Designing a minibinder against a soybean TRAF-type domain protein

A phenylalanine, set in a strand between a glutamate and a proline, marks the site explored here on a TRAF-type domain-containing protein from soybean (Glycine max). The binder was a helical miniprotein of 90 residues.

The target sequence: MEAVSDQDTSICTHCDRAIPAANIDLHYAHCSRKLEKCKVCGDMVPRKNAEDHYLSTHAPVSCSLCSETMERDILDIHKGENCPQRIVTCQFCEFPLPAIDLAEHQEVCGNRTELCHLCNKYVRLRERFSHEARCNGIQDSSVGTSRNVREAEREQVLEEAAAATE

The starting binder: GDEEEEEEEERRRRRHRRRRRLRDELMEKFMESTSRFRGLDPKEAREYAREIIEFLRKLLEEAEDEVVRAFIKAFMEQLDKIYRRRLRRQ

Predicted structure:
């Protein structure tokens, strides 16, 4: 079994592979006859399949979100990075919405407040995660908060006790 | 002609309006769901999350519009993420 040294190879000008010099003419005849380089992606494809390769790989497609036509091989990248209608999430409320709307939404959303059920204080959404990590549950008695069922039961017990002292 | 172009434009506008209405309904549902979810104890939260996911799954099965389907899938993904995050903090 003989090893072919790099000094004994020639580069096929059709496919750019290094071929043993003794075999280069035969290789080139088969290579140039059977294969062609895709003008779009540079892949070597069988000539008999070149149209099917183009149609399945490169022929234009439309983005289902923004309706823009583009090459098939960039559709996934477009949907993930460039489509203005791609779905992203607000960093404050985590609602999914189109990328083109995100900045305007976040300007308002971060300043919106919601009640923390542990301490009964209103917290800005931009501060929600920080608050949740540090909240100690101390309730502000000045906030009129609707009571849950457990607190309703406590009020009933107090009412019953008051009636008993008559 | 011009009549055909005007009719196609009107169809596009009607489709856009339907998509926007559904998106607004889902946003309202999402906000209501996440607010309620944060106020529930762990057992109630688990049951509520299951209820909401089942509702969205049925809506997804009925939806044919790819834009609508994308929003429903994103809604489901975000609710699941929020639900799992709450369970880890207990």
């Amino acid at each position: 079994m003989e090893a072919v040294s790099d000094q004994d190879t020639s580069i096929c000008t059709h496919c750019d592979r290094a071929i043993p010099a003794a075999n280069i003419d035969l290789h080139y005849a088969h290579c140039s006859r059977k294969l062609e380089k895709c003008k779009v992606c540079g892949d070597m494809v069988p000539r008999k399949n070149a149209e099917d390769h183009y149609l399945s790989t490169h022929a234009p497609v439309s983005c289902s979100l923004c309706s823009e036509t583009m090459e098939r091989d960039i559709l996934d990248i477009h949907k993930g990075e460039n489509c203005p209608q791609r779905i992203v999430t607000c960093q404050f409320c985590e609602f999914p919405l189109p990328a083109i709307d995100l900045a305007e939404h976040q300007e308002v959303c971060g300043n919106r407040t919601e009640l923390c059920h542990l301490c009964n204080k209103y917290v800005r959404l931009r501060e929600r995660f920080s608050h949740e990590a540090r909240c100690n549950g101390i309730q502000d008695s000045s906030v009129g908060t609707s009571r849950n069922v457990r607190e309703a039961e406590r009020e009933q017990v107090l009412e019953e006790a008051a009636a008993a002292t008559e | 002609g011009d009549e055909e172009e005007e009719e196609e434009e009107e169809r596009r506008r009607r489709r856009h309006r339907r998509r926007r209405r559904l998106r607004d309904e889902l946003m309202e549902k999402f906000m209501e769901s996440t607010s309620r979810f944060r106020g529930l104890d762990p057992k109630e939260a688990r049951e509520y999350a299951r209820e909401i996911i089942e509702f969205l799954r049925k809506l997804l099965e009925e939806a044919e519009d790819e834009v609508v389907r994308a929003f429903i899938k994103a809604f489901m993904e975000q609710l699941d993420k929020i639900y799992r995050r709450r369970l880890r903090r207990q």

Every structure and binding change described here was predicted by a computational model, and none was observed in an experiment. In each trial, a script mutated the best binder so far, called the parent sequence. Mutations were carried forward only if the variant came out ahead of its parent.

The first trial, R38Q+A74G, appeared detrimental to predicted binding. In the binder's first helix, Arg38 had formed a salt bridge with target Glu114, while in its third helix, Ala74 had rested against target Ile87 and Pro96. Neither replacement kept a steady contact. Glutamine lacks the charge and glycine the methyl group, so either loss could have been responsible.

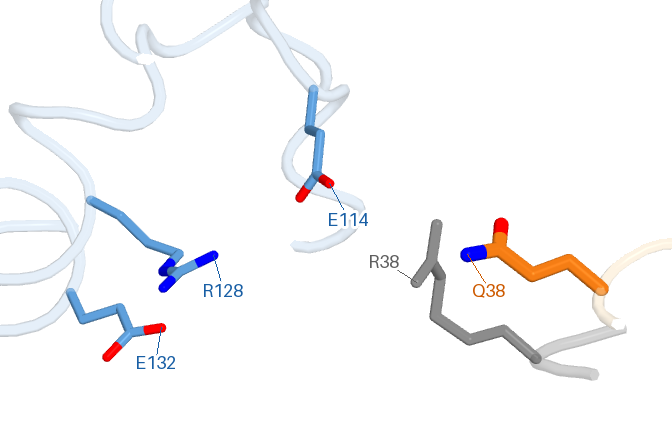
R38Q near target Glu114, Arg128 and Glu132, with the old side chain in gray, the new one in orange and the target's residues in blue. Throughout, dashed lines are the polar contacts of just the one model drawn; only those that persist from model to model count as bonds in the text.

The binder bearing E51M was predicted to stick to the target less well than the parent sequence. Position 51, in the second helix, had no lasting contact with the target as either glutamate or methionine. The binder shifted on the target, but the contacts did not explain the result.

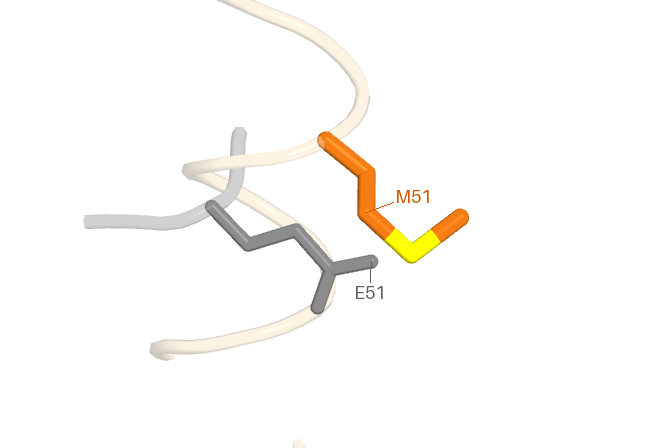
E51M, with no target residue close enough to be drawn.

With R89A, the modelled complex stayed about as strong as before. Binder Arg89, at the end of the third helix, gave up a salt bridge to target Glu132. That pairing was apparently dispensable, as salt bridges exposed to water often are.

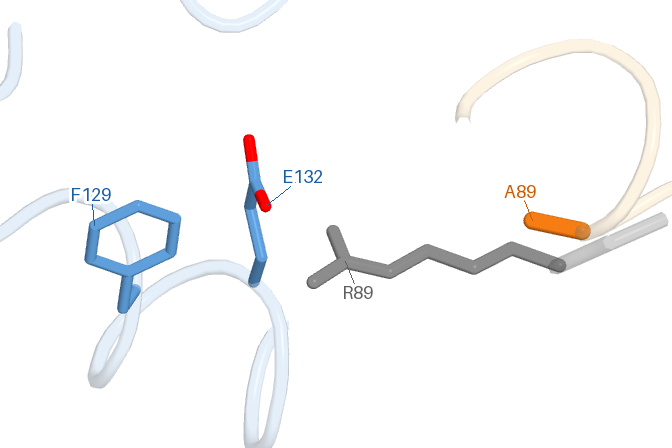
R89A beside target Phe129 and Glu132.

Versus the parent sequence, the V67I+I82V variant was expected to be a far weaker binder. In the third helix, Val67 had touched target Leu65, and Ile82 had touched target Glu94. One side chain gained a carbon and the other lost one, yet the variant could not be placed reliably on the target, leaving the cause unclear.

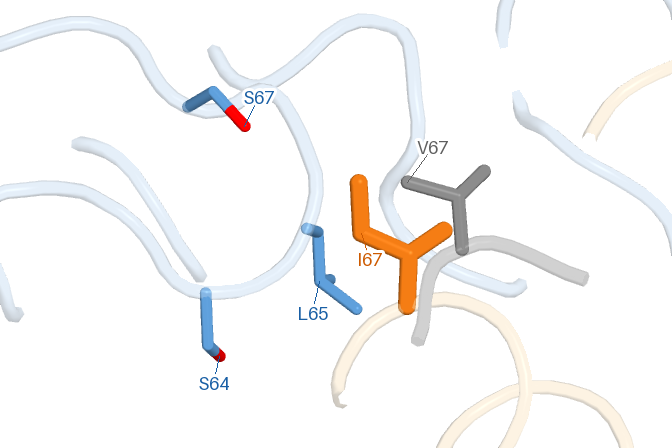
V67I with target Ser64, Leu65 and Ser67.

For R23Y, the computation gave weaker binding. Arg23, in the binder's first helix, had leaned on target Pro98 and formed a salt bridge with target Asp101. Tyrosine kept only the proline contact, which suggested that a neutral ring did not make up for the charge pair in this parent.

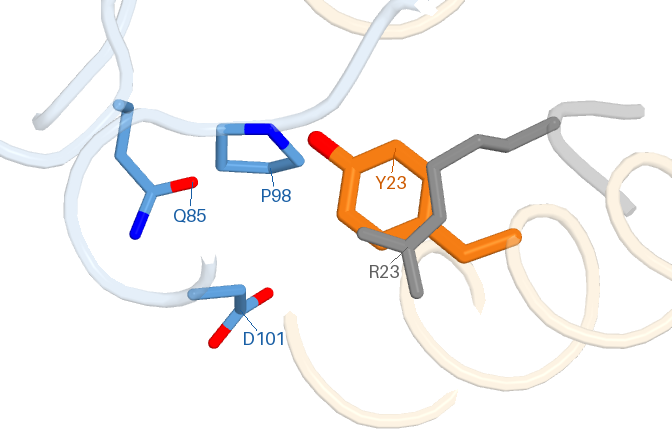
R23Y among target Gln85, Pro98 and Asp101.

F30H+T34R appeared beneficial to predicted binding and became the parent sequence. In the first helix, Phe30 had lain across target Glu94, Phe95 and Pro96, while Thr34 had no steady partner. The new His30 stayed against Phe95, and both new side chains touched target Cys93 and hydrogen-bonded to its backbone. Arg34 also formed a salt bridge with target Glu114, despite the nearby positive charge of target Arg128.

Elsewhere, binder Ala74, Gln78 and Arg89 lost their respective links to target Pro96, the Glu94 backbone and Glu132. The new polar contacts plausibly outweighed those losses, though neither mutation could be credited alone.

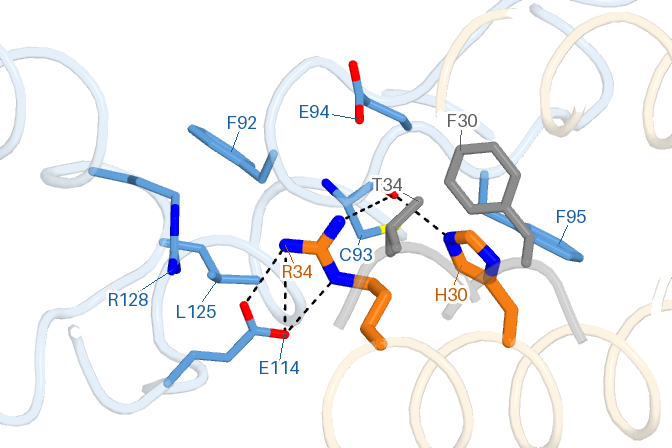
F30H+T34R with target residues including Cys93, Glu94, Phe95, Glu114 and Arg128.

The binder bearing A74I was predicted to hold the target better than the parent sequence, and the mutation was kept. Alanine had by then reached only target Ile87, whereas isoleucine spanned both Ile87 and Pro96. The larger hydrocarbon side chain probably covered this nonpolar patch more fully. Binder Arg34 also settled against target Glu114, while binder Met31 left target Arg112.

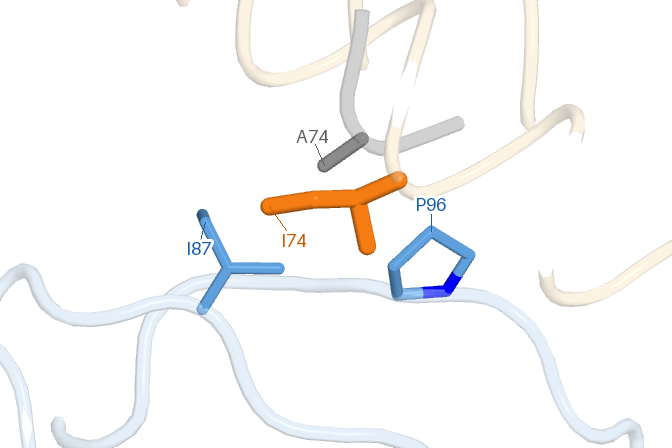
A74I beside target Ile87 and Pro96.

Owing to R23W+Q78H, the modelled complex weakened greatly. Binder Arg23, which now contacted only target Pro98, became a tryptophan that also reached Phe95. In the third helix, Gln78 had grazed target Thr89 and Glu94, and histidine sat on Pro96 instead. Binder Arg86 gained a salt bridge to target Glu94, but binder His30 and Phe71 lost their packing against target Cys93 and Phe95, respectively. The new rings may have made room for themselves at their neighbors' expense.

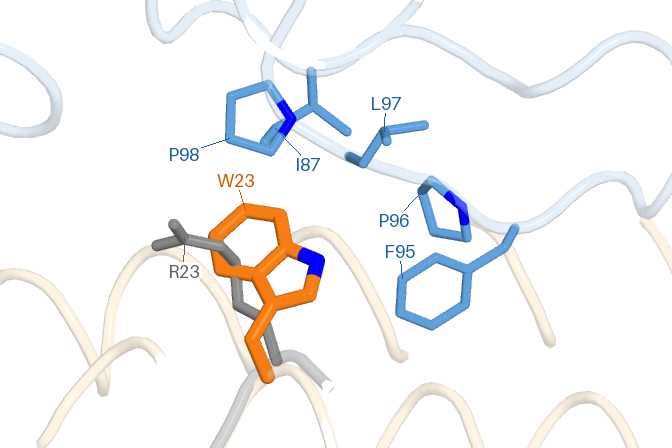
R23W near target Phe95, Pro96 and Pro98, with the old binder laid onto the new pose.

Versus the parent sequence, L26G was predicted to be by far the weaker binder. Leu26, in the first helix, had pressed against target Phe95, and with glycine no dependable binding arrangement emerged. Glycine both removes a hydrophobic side chain and tends to loosen helices, and either effect could have mattered.

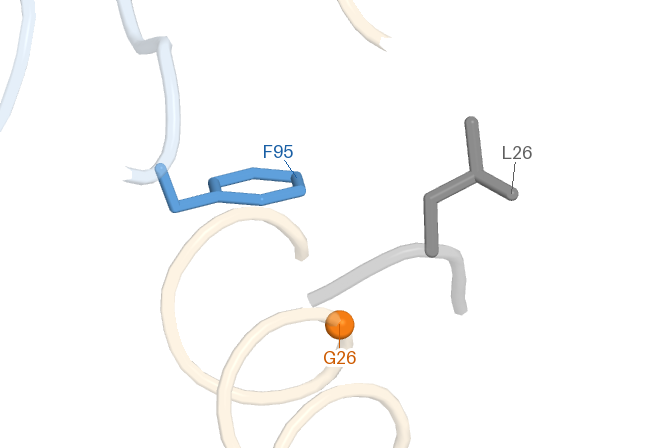
L26G beside target Phe95, with the variant laid onto the earlier design's pose.

The computed result for R85H was much weaker binding. Arg85, in the third helix, had formed a salt bridge with target Glu94, while histidine found no steady partner. Binder Arg23 also came away from target Pro98, and binder Phe75 from target Phe95 and Pro96, although binder Glu66 met target Ser64. The cost may have come from this wider rearrangement as much as from the missing charge.

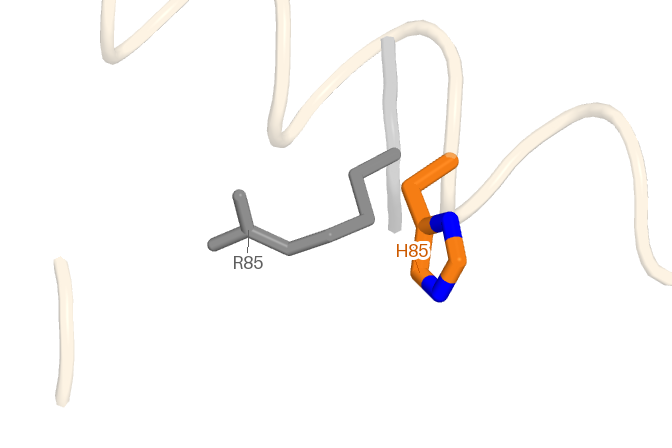
R85H with the old binder laid onto the new pose and no target residue near enough to be drawn.

F71L+R85P appeared inconsequential for predicted binding, so the parent sequence stayed. In the third helix, Leu71 kept the phenylalanine's contacts with target Phe95 and Pro96 but not Ile87, and Pro85 gave up the bridge to target Glu94. The binder shifted, losing some first-helix contacts while its Arg19 and Val67 reached target Gln85 and its Gln78 hydrogen-bonded to the target's Glu94 backbone. Those gains may have compensated, and the Arg85 bridge was evidently not needed in every setting.

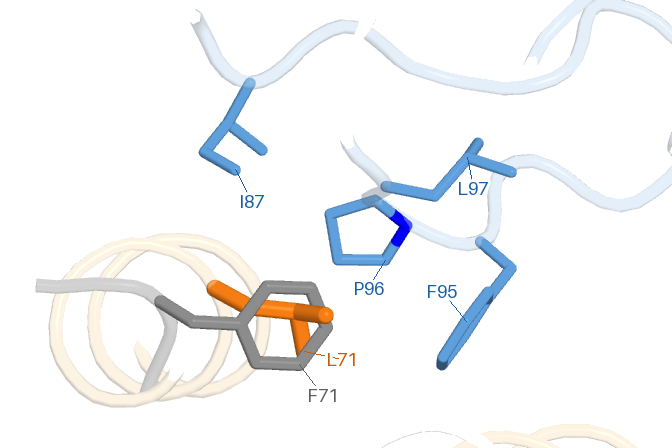
F71L near target Ile87, Phe95 and Pro96, with the old binder laid onto the new pose.

The binder bearing R34H was expected to stick far less well than the parent sequence. Arginine had lain against target Cys93 and Glu114, forming a salt bridge with the latter. Histidine instead hydrogen-bonded to target Glu114 and Arg128. Although this removed a close approach of like charges, a short, mostly neutral ring seemed a poor substitute for arginine's reach and charge.

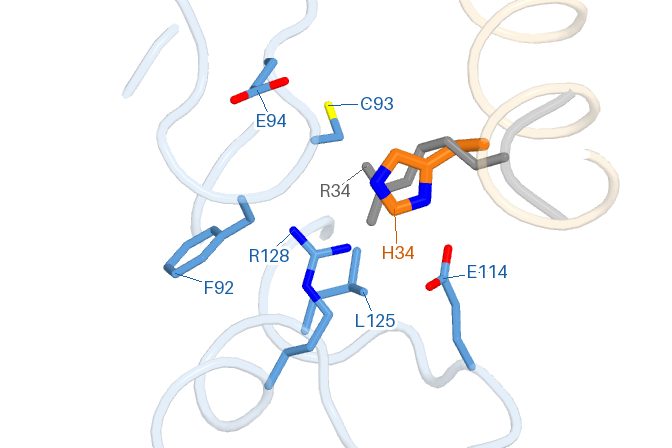
R34H with target residues including Cys93, Glu114 and Arg128.

Owing to R34Y+I74P, the predicted complex weakened sharply. The mutations removed the arginine that paired with target Glu114 and the isoleucine that covered target Ile87 and Pro96, and the binder's placement became uncertain. Tyrosine's lack of charge and proline's tendency to disrupt a helix were both plausible causes.

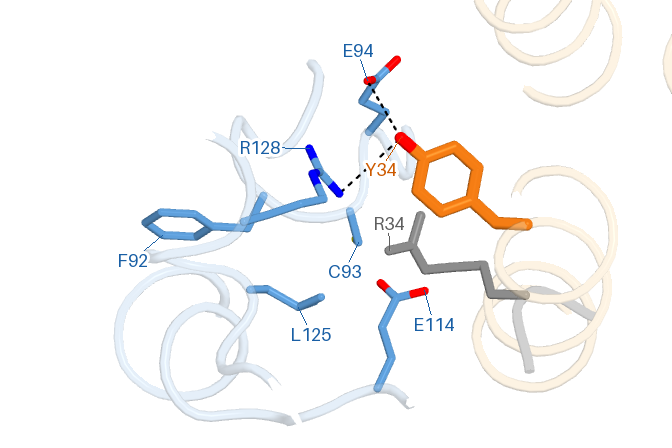
R34Y near target Cys93, Glu114, Leu125 and Arg128.

Compared with the parent sequence, M31S+I82M was modelled as a much weaker binder. Met31, in the first helix, had touched target Cys93, and binder Ile82 had touched target Glu94. The variant's position was too uncertain to read new contacts. Small, polar serine may have left Cys93 uncovered, but this trial did not separate the mutations.

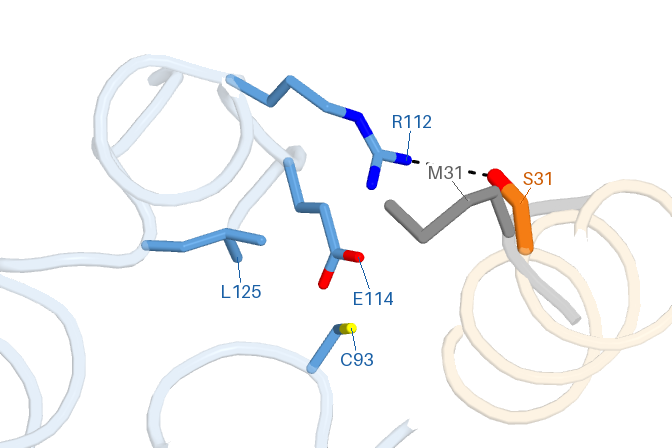
M31S among target Cys93, Arg112, Glu114 and Leu125.

For R23V+D41S, the computation gave much weaker binding. Valine touched target Phe95 where arginine had touched Pro98, and binder position 41, in a loop, had no steady contact before or after. Binder Phe71 lost target Pro96 as binder Gln78 gained it, and binder Glu28 and Met31 picked up target Arg112. These exchanges did not readily explain so large a drop.

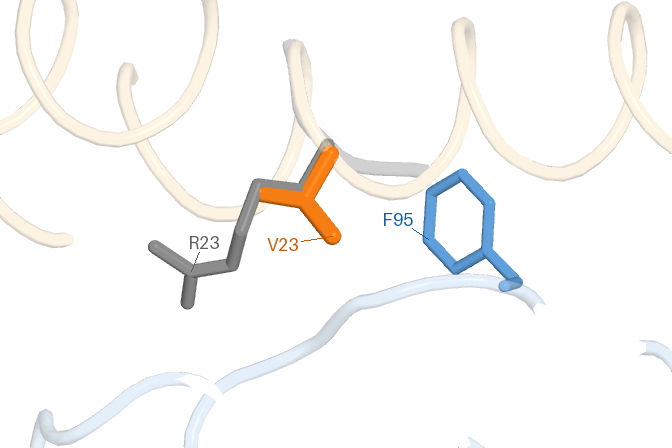
R23V beside target Phe95, with the old binder laid onto the new pose.

I82M on its own appeared detrimental to predicted binding. Methionine only brushed target Glu94, where isoleucine had rested against it, and binder Arg34 lost its packing against target Glu114. The branched isoleucine may have fitted better than a flexible chain. The drop was smaller than with M31S+I82M, implying that M31S had added to that loss.

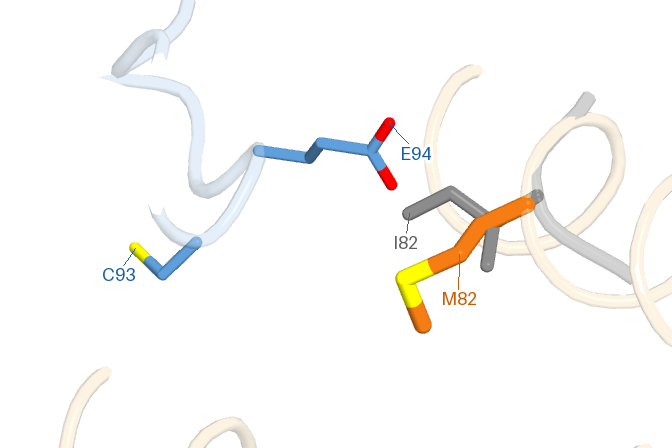
I82M near target Cys93 and Glu94, with the old binder laid onto the new pose.

The binder bearing R23V+F71V was predicted to stick better than the parent sequence and replaced it. Position 23 again traded target Pro98 for Phe95, while Val71 kept target Phe95 and Pro96 and released Ile87. The binder shifted, so that its Arg19 hydrogen-bonded to target Gln85, its Val67 touched the same residue, and its Ala70 met target Ile87. Binder His30 lost its hold on target Cys93.

The smaller side chains may have let the helices settle differently around target Phe95. Since R23V had fared badly alongside D41S, and F71V was not tried alone, the gain could be assigned only to the pair.

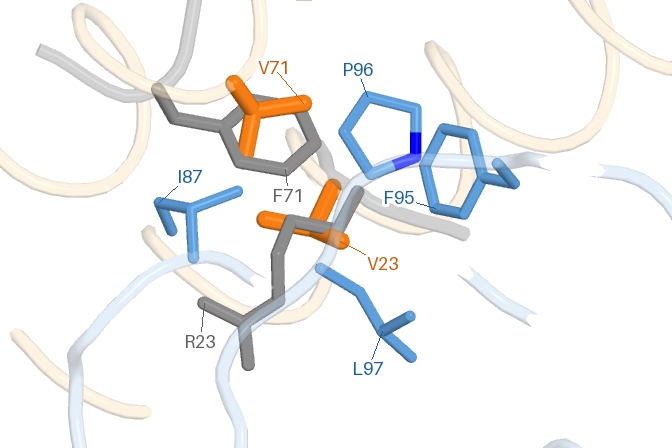
R23V+F71V with target Ile87, Phe95, Pro96 and Leu97, the old binder laid onto the new pose.

Owing to R34V+R38L, the modelled complex weakened greatly. Both binder arginines had formed salt bridges with target Glu114, and Arg38 had also hydrogen-bonded to the backbone of target Leu115. Valine and leucine can make neither interaction, which probably explained why no reliable binding arrangement was found.

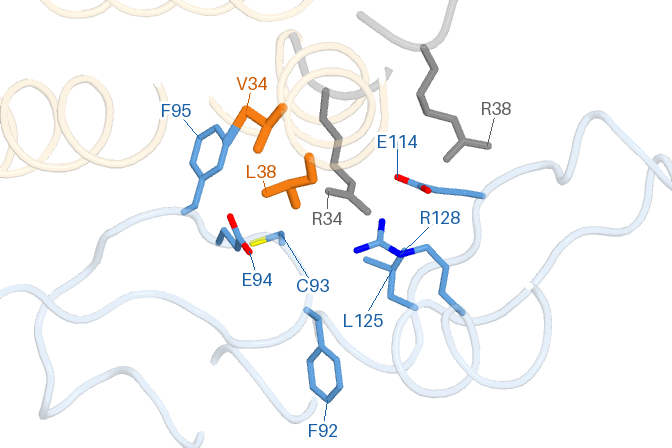
R34V+R38L with target residues including Cys93, Glu114, Leu125 and Arg128.

The best design overall carried R23V+F30H+T34R+F71V+A74I. It was predicted to bind far better than the starting binder, and its interface was modelled with confidence.

The final sequence: GDEEEEEEEERRRRRHRRRRRLVDELMEKHMESRSRFRGLDPKEAREYAREIIEFLRKLLEEAEDEVVRAVIKIFMEQLDKIYRRRLRRQ

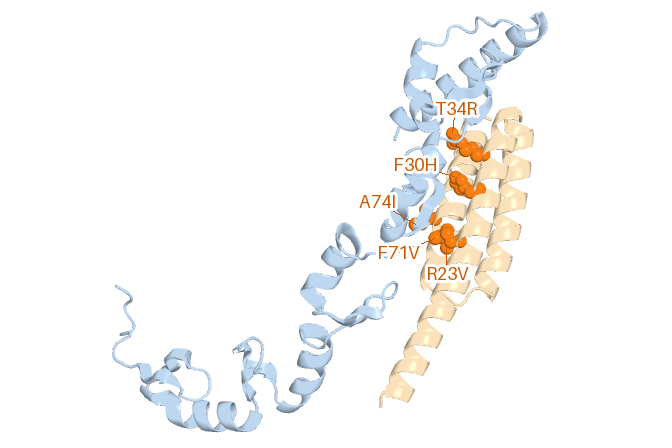
The whole final complex, with the target in pale blue, the binder in pale orange and the side chains that differ from the start as orange spheres.

Against this target, the predictions favored a largely nonpolar cover over the strand residues Ile87, Phe95 and Pro96. Binder Val23, Leu26, Met27, His30 and Val71 gathered around the phenylalanine, while binder Ile74 spanned the isoleucine and proline and outperformed alanine. Larger was not always better, since valines at binder positions 23 and 71 were favored as a pair. Nearby, the predictions favored long, positive side chains at binder positions 34 and 38 facing target Glu114, with binder Met31 against target Cys93. Hydrogen bonds from binder Arg19 to target Gln85, and from binder Gln78 to the target's Glu94 backbone, added polar contacts.

The predictions argued against glycine at binder position 26, histidine at 34 or 85, methionine at 51 or 82, and tyrosine at 23. Tryptophan at 23, glycine or proline at 74, and uncharged residues at 38 also fared poorly, though only in combinations. The most consistent warning concerned binder Arg34: every variant that replaced it was predicted to bind far more weakly.